A tryptophan in a loop near the C-terminus is the landmark of this site, which also takes in exposed strands, nonpolar helical side chains and an arginine-rich turn. The target is a BPL/LPL catalytic domain-containing protein from Cryobacterium, possibly a single domain of it.

Target: MPEFAGASAAARRLGFDPVIRLAGGRAVAYDQTCLVIDLMAPLALFDNHIAAFDAGAACFRDVLSDLGIDARVGPVPGEYCAGAHSVNARGQVKIVGLAQRAMRRSRLLTACIVLEAPDRLRPVVDAVYSAMKLDWSRESLGSVRDEGVQGSLDEVVHELVTGLQQRHAAWALPQKTIVDGVLA

Starting minibinder, 70 residues: MSKKAKTKRFIFDPDDDGNFVILTRENFEKFLNGELKFDDPVYNRILKRAKEVLDEDLDDDEEEFFEDEN

Co-folded model of the target and the binder:
Amino acid sequence: MPEFAGASAAARRLGFDPVIRLAGGRAVAYDQTCLVIDLMAPLALFDNHIAAFDAGAACFRDVLSDLGIDARVGPVPGEYCAGAHSVNARGQVKIVGLAQRAMRRSRLLTACIVLEAPDRLRPVVDAVYSAMKLDWSRESLGSVRDEGVQGSLDEVVHELVTGLQQRHAAWALPQKTIVDGVLA
Amino acid sequence: MSKKAKTKRFIFDPDDDGNFVILTRENFEKFLNGELKFDDPVYNRILKRAKEVLDEDLDDDEEEFFEDEN
């Protein structure tokens, strides 16, 4: 994709790494103000890719709502990587985008959560989308912080991961959670 | 600190739906390279099995990507 090569160069010039999500999707740029959640699960955990999107979006909506955000499932006008299962605040700003890759025995579901400072990301998305000749609305990008969530980035990540762990039981029987110490 | 995104990867136990491992970006890279070990044998079993499934799936050309669309 010639447009993607130009977008990658633009993102690097602005000091960001262009990253194509493991599960696929449009090019997105990530930095330390974002949290990427990847779920590798048995393919049969969900009946089909729509069910996986439905469950993932509902889970992220509920986790964000527990933090005090008016979180809803659905796109906002002009968002980058528009999707029916984006998770937004107040119907106005995108906070979480989802993608997935279904394989023979496993399913990868990827979520990118903007934690804070969407102003840092807006010029990068502009540069990427301009290089790809795509339109988007800069006002459509939000963050967890902008919706009133307090604390350091590490504390916010901890709360989000804890919320995801607590709600994981809706997807499966009670289970042990094994954490590699970095999650505390 | 690194300018890369914070990453948490939830890897379900392919042999027991009730178990999973959460990895940072650094540990996930080690997992993909076969270099990740923990002292807990349950963790190591889950990681070994998940890697076998992922490697088989990635060698397979039967895959579908789904972008979330309006």

All structures and outcomes here are computed predictions, untested by experiment. Every mutation is in the binder, and each variant is built on and compared with the working design, the best so far.

## Variant 1: helix 2

With D57T, predicted binding deteriorates versus the starting design. Neither sequence docks convincingly, so no contacts explain the difference. D57 stays.

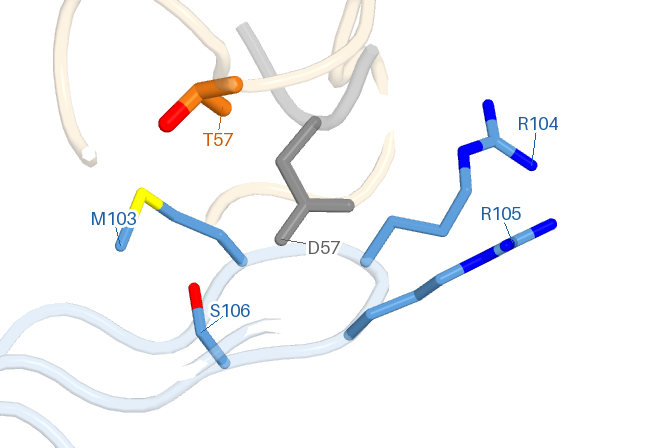
D57T near target M103, R104, R105 and S106, with the old side chain gray, the new one orange and the target's residues blue. These views use one predicted model apiece and draw its polar contacts as dashes; a bond that most other predictions lack is treated as absent in the text.

## Variant 2: strand 1 and helix 2

K8F/A50M makes the binder bind far better in the model. An uncertain placement gives way to a defined one. Binder F8 lies against target L35, I37, V157, V161, V182 and L183, while its backbone pairs with target V36 and D38. Binder M50 rests on target M40 and A41. A ring plausibly suits that greasy pocket better than a charged lysine, though I cannot divide the credit between the mutations. This becomes the working design.

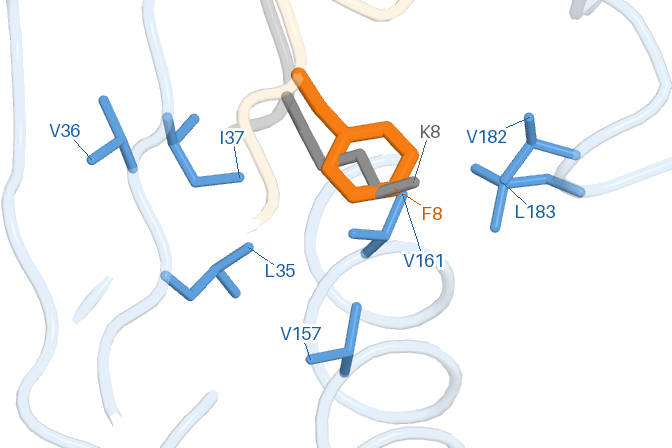
K8F with target L35, V36, I37, V157, V161, V182 and L183.

## Variant 3: a loop and strand 3

Predicted affinity drops sharply following D13R/F66N, and the pose becomes uncertain. Binder D13 only grazes target P42, whereas F66 contacts target H49, F53, Q100 and A102. Asparagine would cover less of that surface, but either mutation could be responsible. Neither is kept.

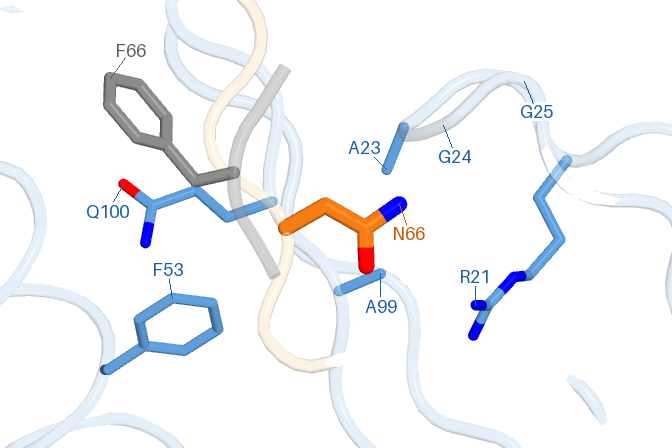
F66N with target R21, A23, G24, G25, F53, A99 and Q100.

## Variant 4: strand 1 and the tail

With F10A/D68L, modelled binding deteriorates. Alanine keeps the backbone bonds to target D38 and M40, but of the ring's contacts with target I37, L39, V161, L164 and Q165, only L39 remains. The pose shifts, and binder residue 68 leaves target F53, G83, H85 and S86 for A11, P18 and the V28–Y30 stretch. The new contacts apparently fail to repay the losses, and both mutations are dropped.

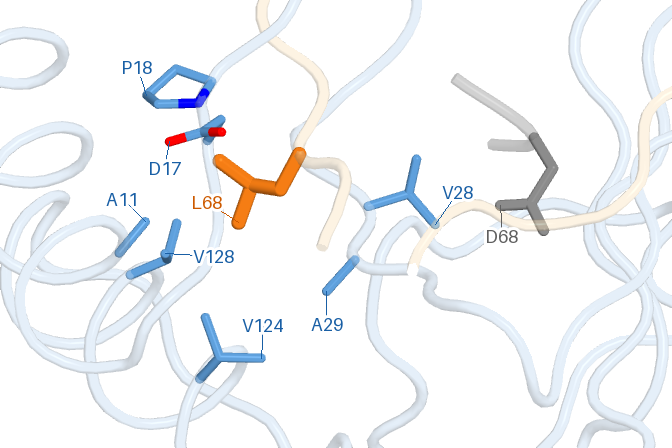
D68L, with the old binder laid onto the new pose, near target A11, D17, P18, V28, A29, V124 and V128.

## Variant 5: helix 2 and the following loop

D57K/E64S is predicted to make the binder bind far worse, with no reliable placement. In the working design, D57 hydrogen-bonds to the backbone of target R104, R105 and S106, and E64 makes a backbone bond with target A102. A short carboxylate suits such a basic turn, and lysine would probably be repelled, although E64S may contribute. The pair is discarded.

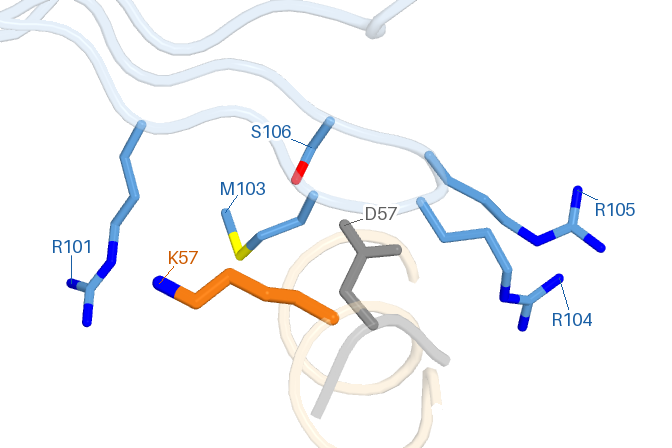
D57K, laid onto the earlier pose, beside target R101 and M103–S106.

## Variant 6: the N-terminus and helix 2

Following S2Q/D57Q, computed affinity falls steeply and the docking is again unresolved. Binder S2 has no lasting target contact, so I suspect position 57, where glutamine can still hydrogen-bond but is longer and uncharged. The working design stands.

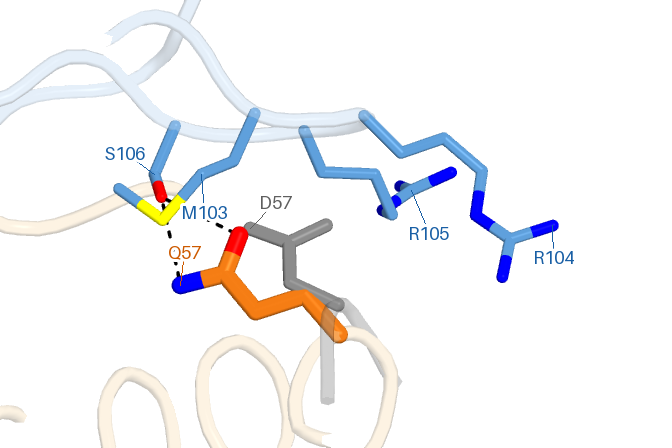
D57Q beside target M103, R104, R105 and S106.

## Variant 7: two positions in helix 2

With M50H/D57E, predicted binding deteriorates greatly and no dependable pose emerges. Histidine puts a polar ring where methionine meets target M40 and A41. Glutamate keeps the charge but may overshoot the target's turn. Either could account for the loss, and neither is retained.

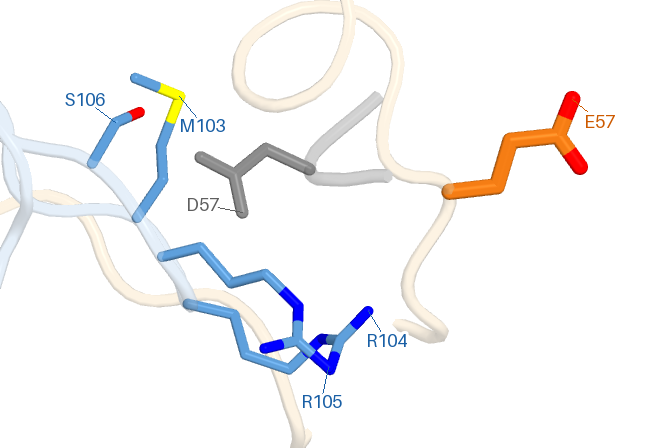
D57E, laid onto the earlier pose, beside target M103–S106.

## Variant 8: two positions in strand 1

F8M/F12M makes the binder bind much worse in the prediction. The backbone pairing survives, but M8 retains only target I37 from its pocket. M12 gains target P42 and L45 while losing W171. Flexible methionines seem to fill these spaces less well than rings, and strand pairing alone does not compensate. Both phenylalanines stay.

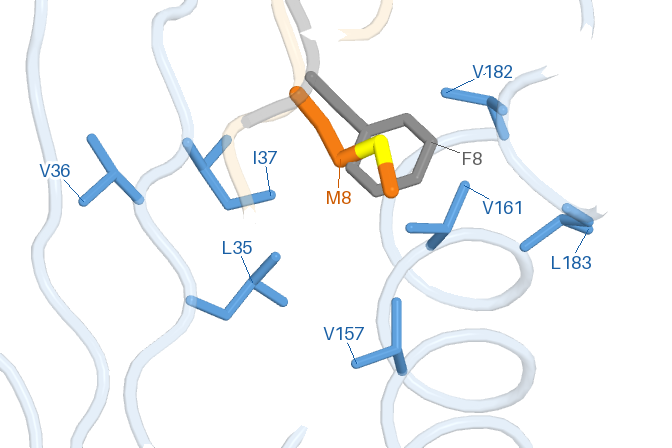
F8M with target L35, V36, I37, V157, V161, V182 and L183.

## Variant 9: strand 2 and helix 2

Expected affinity decreases sharply following I22E/D57E, leaving no trustworthy pose. Binder I22 lies against target Q165 and bonds to the backbone of I178, so glutamate may bring charge into a packed spot. D57E is again under suspicion, but again has a partner. Both are set aside.

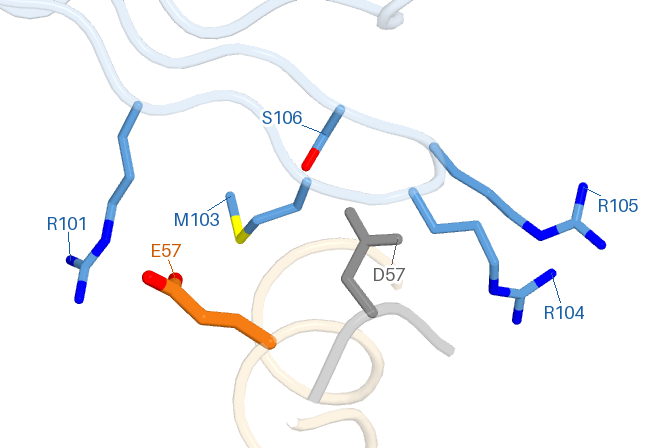
D57E, laid onto the earlier pose, near target R101 and M103–S106.

## Variant 10: strand 3

With F66Y, predicted binding holds about steady. Tyrosine keeps the contacts with target H49, F53, Q100 and A102, so the hydroxyl appears tolerated. Additions elsewhere, including a salt bridge from binder D40 to target K176, bring no clear advantage. The working design is unchanged.

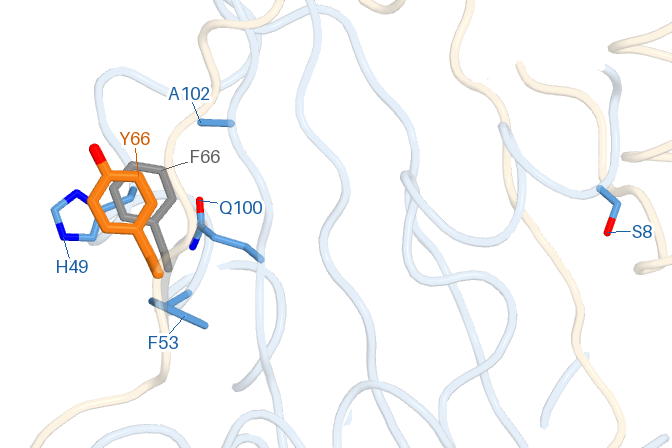
F66Y with target S8, H49, F53, Q100 and A102.

## Variant 11: strand 1 and its loop

F10Y/D13P makes the modelled binder bind far worse, and its placement becomes doubtful. Here the hydroxyl could be buried among target I37, L39, V161 and L164, while proline could distort the binder loop near target P42. The two effects cannot be separated, and neither mutation goes forward.

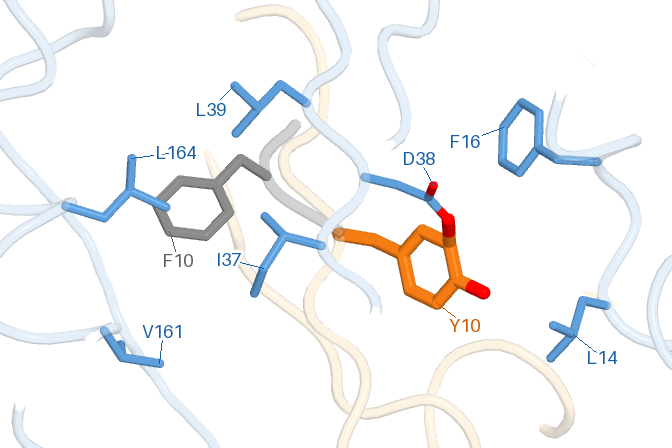
F10Y with target L14, F16, I37, D38, L39, V161 and L164.

## Variant 12: strand 3

Predicted affinity increases following F66R. The local contacts hardly explain it, since arginine gives up the ring's partners and lies against target R101, a like charge. However, the backbone bond to target Q100 passes to binder E67, suggesting that the strand slips in register. Binder D57 also gains a salt bridge with target R105, and F12 reaches target L45. The benefit is probably indirect, and F66R joins the working design.

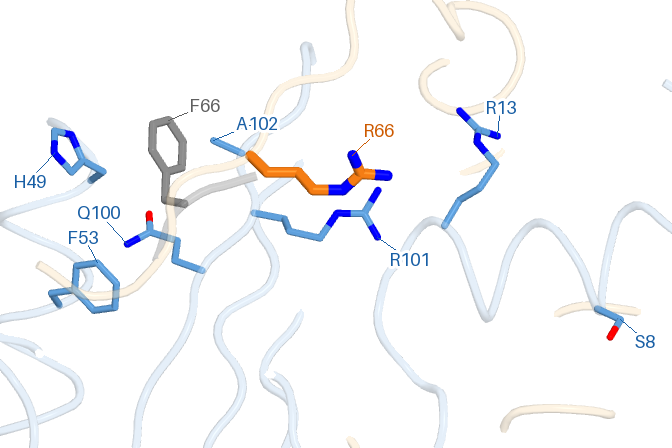
F66R with target S8, R13, H49, F53, Q100, R101 and A102.

## Variant 13: the loop before strand 3

With E63I, computed binding deteriorates severely and the pose is no longer credible. Binder E63 has no persistent target contact to explain this. Its charge may help at a distance near the target's arginines, or isoleucine may disfavor the loop's shape. E63 stays.

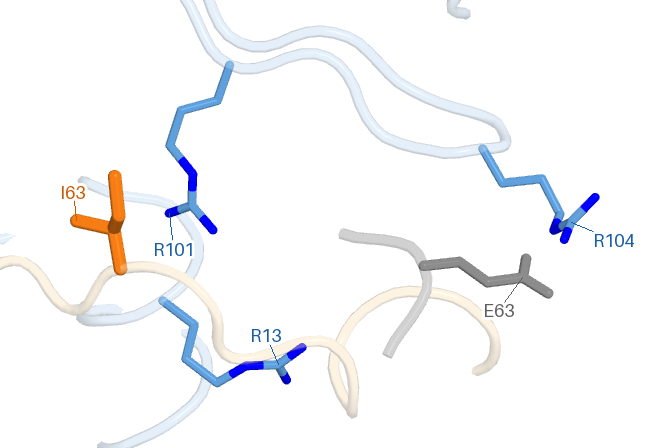
E63I, laid onto the earlier pose, near target R13, R101 and R104.

## Variant 14: strand 1 and the same loop

F10M/E63I is expected to make the binder bind far worse. A pose survives, with I63 making no regular target contact. M10 keeps its backbone bonds and target L39 but loses I37 and Q165. Since E63I alone is so costly, methionine's share is unclear. Both are dropped.

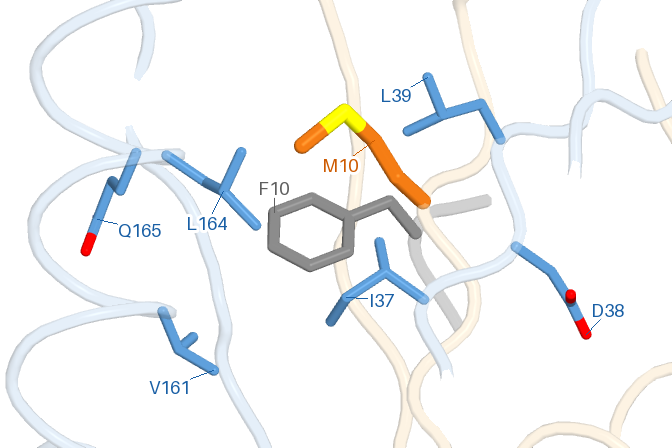
F10M with target I37, D38, L39, V161, L164 and Q165.

## Variant 15: strand 1 and a loop

Modelled affinity increases following R9Y/K37E. Tyrosine still lies against target D38, but forfeits arginine's salt bridge to it and a hydrogen bond to the backbone of target F16. Binder residue 37 has no stable target contact before or after. Binder G18 gains a backbone bond with target L173, while other contacts lapse, so the cause remains unclear. Both mutations are carried forward.

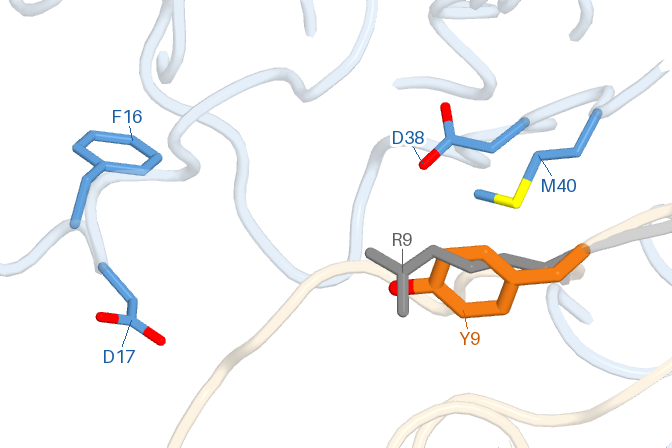
R9Y with target F16, D17, D38 and M40.

## What the target wants

The best design carries K8F/R9Y/K37E/A50M/F66R. It docks confidently and is predicted to bind far better than the start.

Final binder: MSKKAKTFYFIFDPDDDGNFVILTRENFEKFLNGELEFDDPVYNRILKRMKEVLDEDLDDDEEEFREDEN

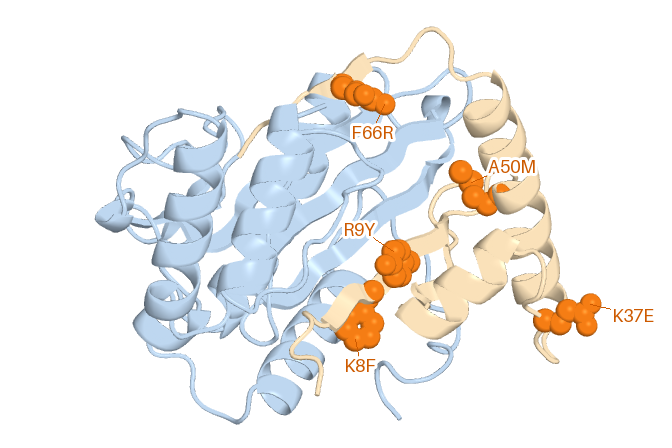
The final complex, with the target pale blue, the binder pale orange and side chains that differ from the start as orange spheres.

The predictions favor a binder strand paired with target V36, D38 and M40, with phenylalanines along one face. Binder F8 sits against target L35, I37, V157 and V161, F10 against I37 and L39, and F12 against L45 and W171. Binder F20 also meets target W171, while nonpolar M50 covers target A41 and P42.

At the target's R104–S106 turn, they favor acidic side chains: a short aspartate at binder position 57, with salt bridges also from E56, D60 and E62. Binder strand 3 pairs with target Q100 and A102, and its position 66 accepts either phenylalanine or tyrosine but does better with arginine.

The changes to avoid are shrinking the strand 1 rings or making them more polar, replacing D57, and putting isoleucine at binder position 63. The evidence on the rings comes only from paired mutations, while E63 shows on its own that a residue with no steady contact can still matter to predicted binding.